Sizing up replacements in a minibinder for Helicobacter valyl-tRNA synthetase

The target is valyl-tRNA synthetase from Helicobacter.

Target sequence: MQEFLGFGVVGNFAGHLEQAGESHSFINMKSEEKDAPKGLFPFYIPYENCYLGRCCIDNHKIILPSDLDLRVQAEPEIALECDVKYDEKHLVAKLVPNFFMAFNDASVRNLDAAKLSQKKNFSPASKGIGQKLPIDRFVYGGVCNNFSIASFLKYNNVWHIYGENSKLLKYEFFYQKLLDWIKDQLNHQQDGDSLEALRPFLERHNFPTKMIFAIGATPYMPFAQEHFLQKGDEVVIVAYNHLQYSFEKIQNLLEEDALQAKEHANLSYVYQIVE

Starting binder: SRRFFDGPADALSAMRRLLRKFPRRGGDRLREFIRRNSTEVVDALMTLDADEIRDFIRRFLRRYARETGDNSEGDADDFMDSISDDEFDRFLRR

The two are predicted to dock like this:
Amino acid sequence: MQEFLGFGVVGNFAGHLEQAGESHSFINMKSEEKDAPKGLFPFYIPYENCYLGRCCIDNHKIILPSDLDLRVQAEPEIALECDVKYDEKHLVAKLVPNFFMAFNDASVRNLDAAKLSQKKNFSPASKGIGQKLPIDRFVYGGVCNNFSIASFLKYNNVWHIYGENSKLLKYEFFYQKLLDWIKDQLNHQQDGDSLEALRPFLERHNFPTKMIFAIGATPYMPFAQEHFLQKGDEVVIVAYNHLQYSFEKIQNLLEEDALQAKEHANLSYVYQIVE
Amino acid sequence: SRRFFDGPADALSAMRRLLRKFPRRGGDRLREFIRRNSTEVVDALMTLDADEIRDFIRRFLRRYARETGDNSEGDADDFMDSISDDEFDRFLRR
């Protein structure tokens, strides 16, 4: 399997950072623009020593920490798979997004840790990646204009709406603005209280050319704000073309256990059982 | 392969539970010290063997004493000596 480096964007959807209880972790960080994301965290760096080098992606389950006092939430997101091009000085020069997909960036909330990556890569199964959907052009007017993300959690045999049903265009940074910002973080982000410098990872691993970026969690519905993942819960996150599917249609497919049907191969979804 | 902790969450949680009885003057100084040094703690607990982890924790508590003055290096040694092999095995194996 071709290896990739995995990173996530912090604070790219209005209100989510406060709902996650992480606003204070980033209060002292400088930002070039008022509504800019706060930074980029690594979740998977193949062959890196310790937890970042261990695969944390499992598309069938989420493994909770053994400590029952730790609280975990799913984080419904879109991820981009990008080719990475470097200049003659080995700075990241261009990101080329080829695919987008549903993504679960499951996170521990009450872990008193120095680095966000420790809350993100918390177990061997803490991330989920849906089916890749091709990107025609990552610009206004491209395929991503027509997509929304929805998410659901089954608890006590009842499906609940988990995250807000959200159009991808509602991301604070999207398209070229997002890509330029990610490039800047990969090249220049400094080691700080919650986030790592990223360039040392690129240097140690010989300037990798494939990366996946989870681009930010959507806001929670009230159920999700009060419910932490428990063993036996089922999590579904769906990226869907809202010109072809209504939100109600997605809900019906979920209730009918029909998301995997062949005629719906144009969906990207994550389905995970909490263990 | 044999591992004591599956990830950062369980490693940090276990460390805090082990050190709950460690003598200190008060406040959250030890908790904050573990937080600020959590990468080092996670790396040690996830990569070292049992004897090396025991040595690491002793050195970590000695450093805490030196840097904060909240207690003494002797307190660190006394605390670590008070942990039986059975207690330490339970810490590692949950």

All structures and effects on binding described here come from computation, not from laboratory measurement.

The first mutant carries L48G, at a binder loop position with no stable target contact. Does it compromise binding relative to the starting design?

Prediction: No, it improves binding, and this mutant becomes the incumbent, the best design so far. G48 makes no stable contact either, but binder R16 gains a salt bridge to target D112 while binder R17 loses one to target D67. Any benefit is presumably indirect, perhaps through glycine's backbone freedom.

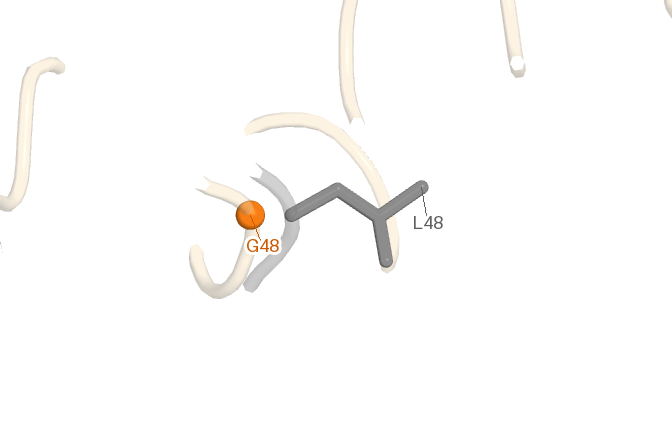
L48G, with the old residue gray and the new one orange; target residues, blue in close-ups, are too distant to appear. Only one of the repeated predictions is pictured each time, with dashes for its possible hydrogen bonds; a bond that most other predictions lack is treated as absent in the text.

Binder R3, in a loop, rests against target R54 despite their shared positive charge. How would you describe the impact of R3E on binding?

Prediction: Negative, most likely. E3 forms a salt bridge with target R54, but binder M46 and T47 lose contact with target C50. That lost packing may outweigh the new charge pair.

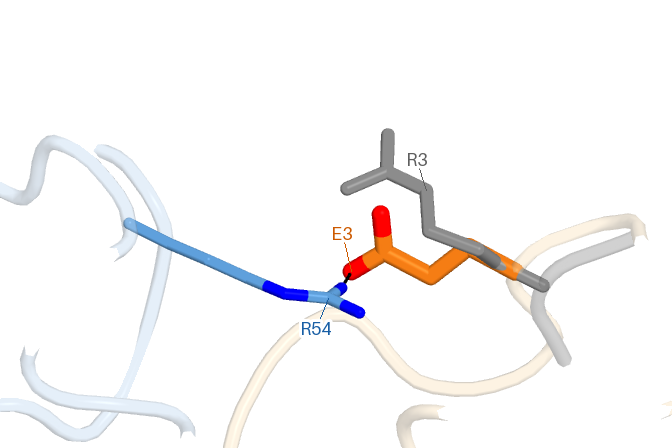
R3E beside target R54.

Binder G7, also in a loop, only grazes target F122 and S123. If you try G7S, what outcome do you anticipate?

Prediction: A decline. S7 lies against target F122 and hydrogen-bonds to its backbone, and binder A9 also reaches F122. However, binder P8 loses target N121 and F122, and binder D10 loses target P65. Even a small side chain here may displace its neighbours.

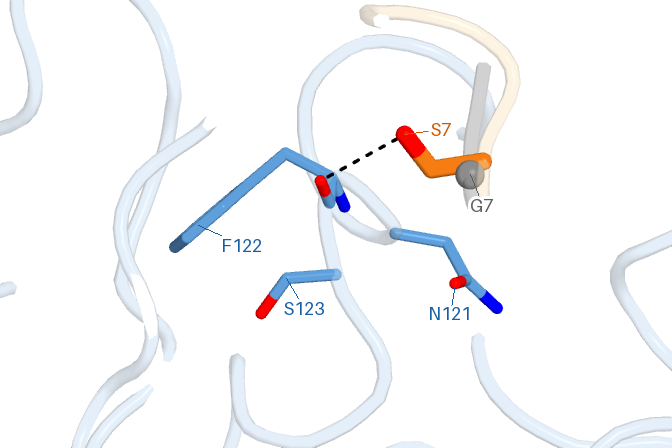
G7S with target N121, F122 and S123.

Binder loop residue F5 just brushes target R54. True or false: F5Y boosts affinity?

Prediction: False; affinity stays about level, and the incumbent stands. Y5 has no lasting target contact, so its added hydroxyl probably has little to contribute.

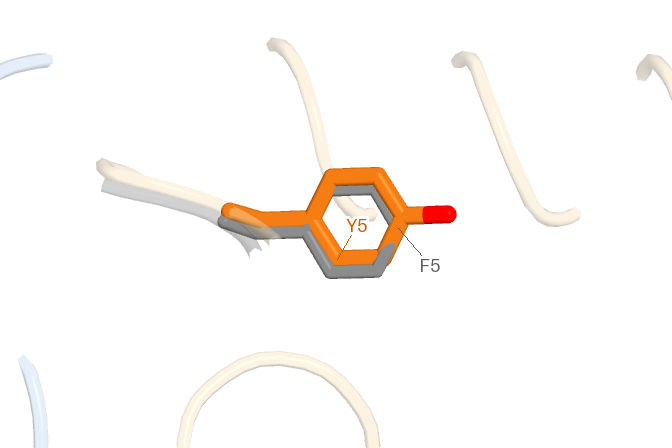
F5Y, with no target residue near enough to draw.

Binder V42, in helix 2, sits against the ring of target Y51. Would you classify binding after V42M as increased, decreased or unchanged?

Prediction: Greatly decreased. M42 keeps Y51 and reaches target Q118, but binder M46 and T47 come off target C50. The longer side chain may prop this part of the helix away from the target.

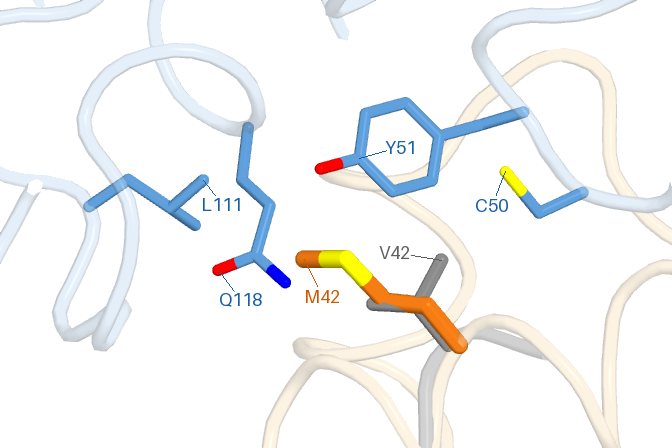
V42M with target C50, Y51, L111 and Q118.

Binder A9, in helix 1, nestles against target P65 and L111. Can you tell whether A9F affects binding?

Prediction: It seems to: binding weakens sharply. The mutant cannot be placed reliably on the target, so its contacts are unknown. A phenyl ring plausibly overfills a space suited to a methyl group.

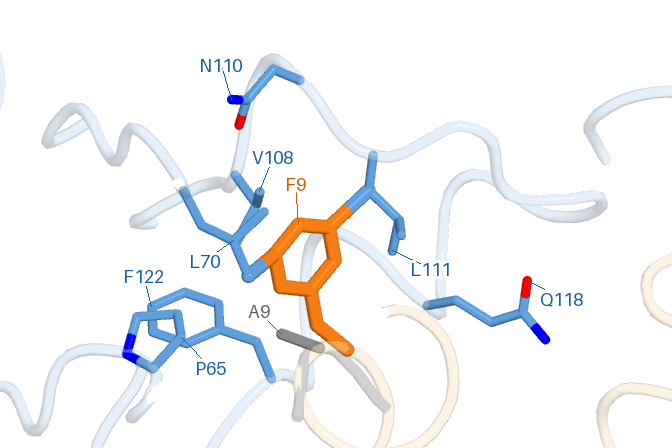
A9F among target residues including P65, L111 and F122.

Binder S38, in helix 2, hydrogen-bonds to target Q118 and the backbone of target A114. Does S38R compromise binding relative to the incumbent?

Prediction: Yes, severely. No trustworthy bound arrangement emerges. Arginine is probably too long to reproduce the close hydrogen bonds of serine's hydroxyl.

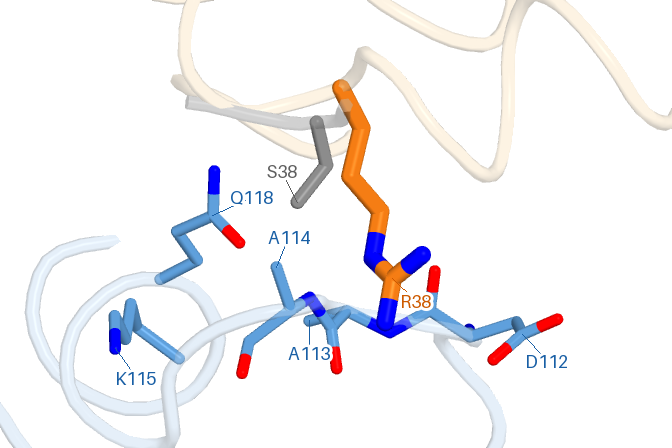
S38R with target D112, A113, A114, K115 and Q118.

The replacement V42A trims the binder valine that touches target Y51. How would you describe its impact?

Prediction: Strongly negative, most likely. A42 has no stable contact. Binder L12 loses target A113, binder M46 loses target C50, and binder R35 loses its backbone hydrogen bond to target A114, although binder R17 regains its salt bridge with target D67. Read alongside V42M, this suggests a site sensitive to size in both directions.

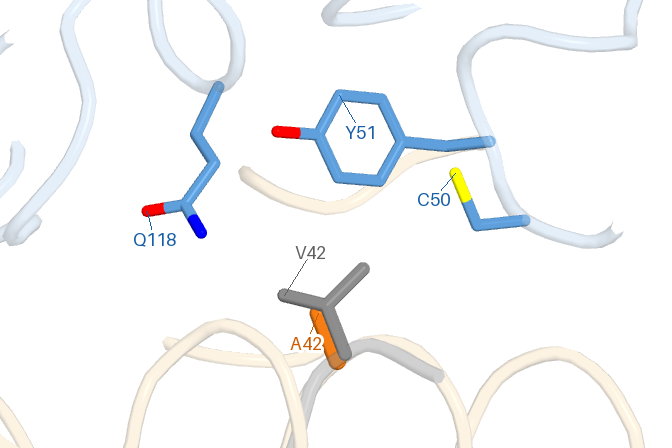
V42A with target C50, Y51 and Q118.

In binder helix 2, R36 skims target A114 and V42 leans on target Y51. What do you anticipate from R36E and V42E together?

Prediction: A steep decline. E36 still only skims A114, while E42 leaves Y51 to touch and hydrogen-bond with target Q118. Binder A9 and R16 gain contacts, but binder D6 loses target P124 and binder P8 loses target Q118 and N121. A charge at a hydrophobic contact is a plausible cause, though neither replacement is tested alone.

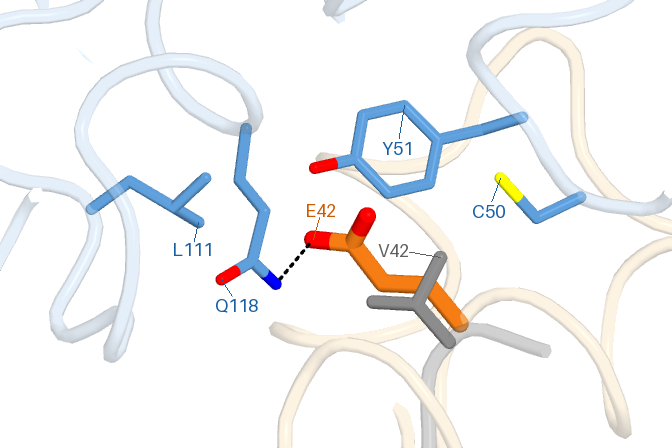
V42E with target C50, Y51, L111 and Q118.

Binder L12, in helix 1, contacts target L111 and A113, and binder R31, in helix 2, forms a salt bridge with target D112. True or false: L12V plus R31H boosts affinity?

Prediction: False; affinity falls a long way. V12 keeps L111 but no longer reaches A113, H31 hardly meets D112, and binder M46 and T47 lose target C50. Both side chains are shorter, and this mutant alone cannot show which matters more.

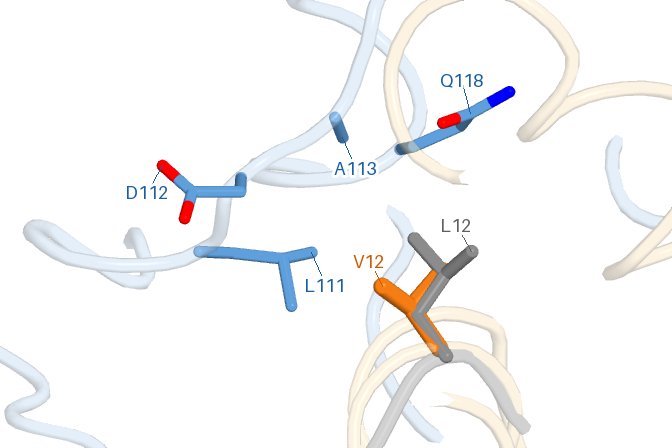
L12V with target L111, D112, A113 and Q118.

Binder T39, in helix 2, hydrogen-bonds to target Q118. Is binding increased, decreased or unchanged with T39D?

Prediction: Decreased, by a wide margin. There is no dependable model of the complex to explain why. One possibility is that aspartate's charge is too costly to remove from water here, even with target K115 nearby.

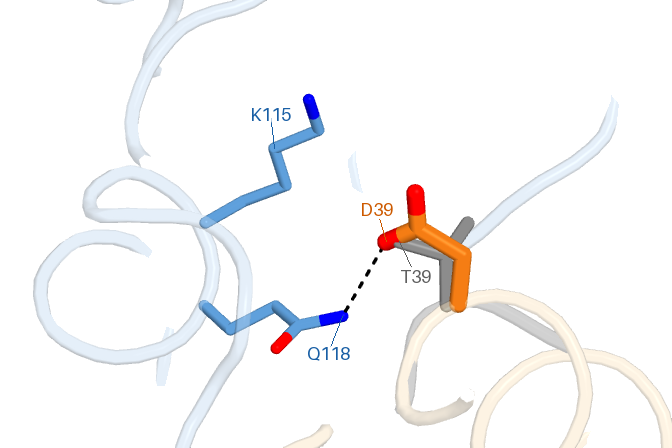
T39D with target K115 and Q118.

Binder R16, in helix 1, has a salt bridge to target D112, while binder loop residue I83 has no stable target contact. Do R16Y and I83L together affect binding?

Prediction: They seem to: binding improves, and both join L48G in the incumbent. Y16 lies against D112 and hydrogen-bonds to its backbone, while L83 stays out of contact. Binder R17 recovers its salt bridge with target D67, and binder A9 trades target L111 for F122. The tyrosine's fit may explain the gain, but an effect of L83 within the binder cannot be excluded.

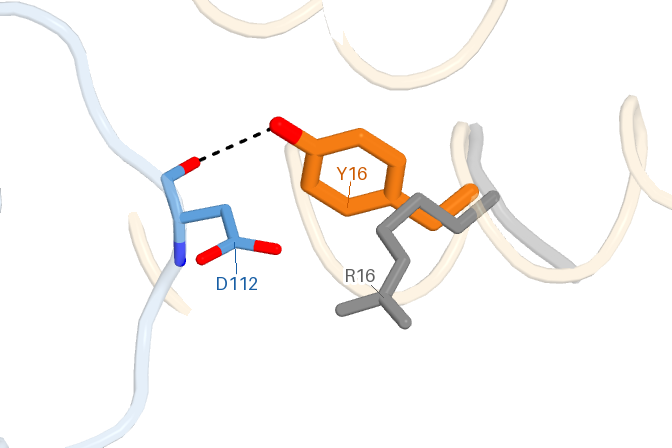
R16Y beside target D112.

The replacement T39V swaps a hydroxyl for a methyl on the binder threonine that hydrogen-bonds to target Q118. Does it compromise binding relative to the incumbent?

Prediction: No, it is an improvement, and T39V is carried forward. V39 rests on target K115, the backbone of binder S38 gains a hydrogen bond to Q118, and binder D43 gains one to target N49. Valine keeps threonine's branched shape, unlike aspartate, and probably suits the hydrocarbon stretch of the lysine.

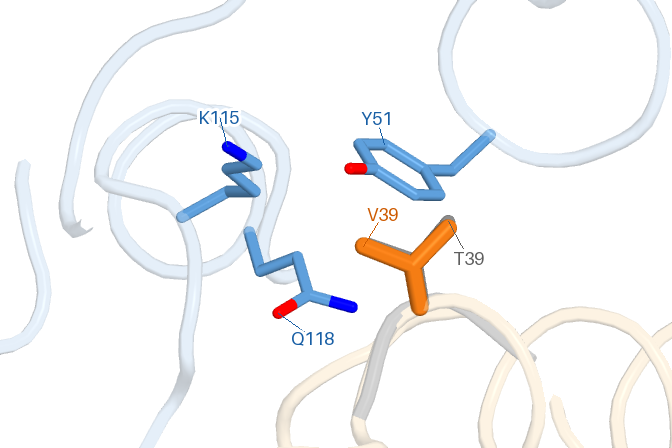
T39V with target Y51, K115 and Q118.

Binder R35, in helix 2, lies along target D112 and A113, and its backbone hydrogen-bonds to that of target A114. How would you describe the impact of R35E?

Prediction: Very negative, most likely. The binder's position on the target becomes uncertain. Glutamate could in principle make the same backbone bond, so repulsion from D112 or lost side-chain packing is a likelier cause.

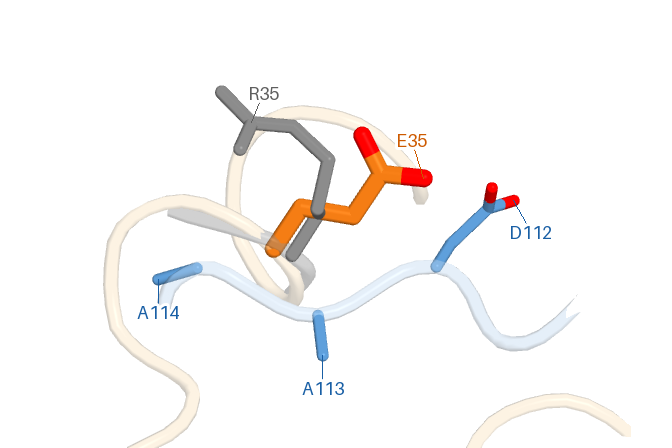
R35E, overlaid on the incumbent's pose, with target D112, A113 and A114.

Binder loop residue D6 touches target P124, and binder S13, in helix 1, touches and hydrogen-bonds to target D67. If you try D6S with S13N, what do you anticipate?

Prediction: A large decline. S6 keeps P124, and N13 still bonds to D67 but now leans on target L70. A backbone hydrogen bond between binder A9 and target F122 disappears, as does the bond from binder D43 to target N49. These modest changes do not fully explain the drop or single out either replacement.

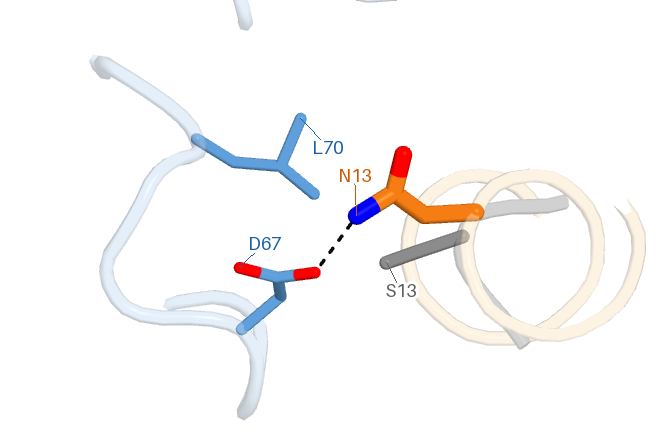
S13N with target D67 and L70.

Binder R31 still forms its salt bridge with target D112. True or false: R31H on its own boosts affinity?

Prediction: False; affinity stays about level, and the incumbent keeps R31. H31 hydrogen-bonds to D112, apparently an adequate substitute. This points toward L12V as the harmful half of the earlier pair, though the incumbent has changed since then.

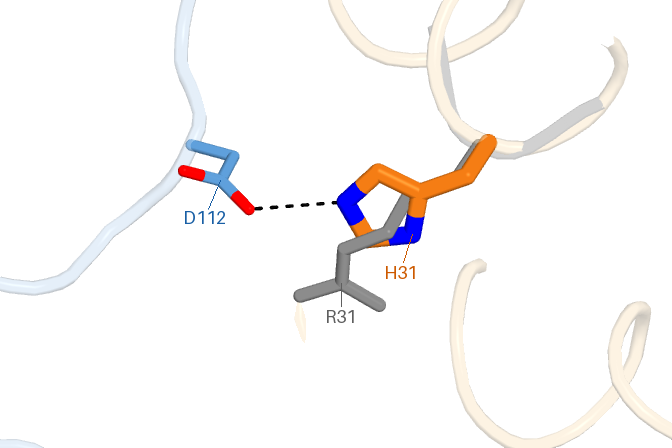
R31H beside target D112.

The best design overall carries R16Y, T39V, L48G and I83L, and is predicted to bind far better than the start, with a confidently modelled interface.

Final binder: SRRFFDGPADALSAMYRLLRKFPRRGGDRLREFIRRNSVEVVDALMTGDADEIRDFIRRFLRRYARETGDNSEGDADDFMDSLSDDEFDRFLRR

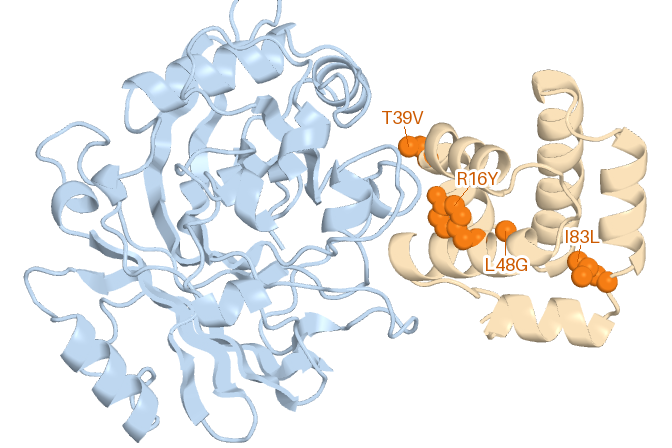
The final complex, with the target pale blue, the binder pale orange and side chains that differ from the start as orange spheres.

For this target, the predictions favor two helices with closely fitted side chains. On binder helix 1, that means P8 against target Y51 and F122, a small A9 beside target P65, and probably leucine's full reach at position 12 toward target L111 and A113. Binder D10, S13 and R17 supply polar partners for target S66 and D67. Binder Y16 against target D112 is favored in combination with L83.

On binder helix 2, they favor a hydrogen-bond donor at position 31 and arginine at 35, both facing target D112, and a small serine at 38 for target A114 and Q118. Valines at 39 and 42 suit target K115 and Y51, while binder M46 and T47 cover target C50, packing that several poorer mutants lose. In the binder's loops, glycine is preferred to serine at 7 and to leucine at 48.

The predictions argue against bulk at binder positions 9 and 38, negative charge at 35 and 39, and either lengthening or trimming V42. They also discourage gaining a salt bridge or hydrogen bond at the expense of packing across the wider interface.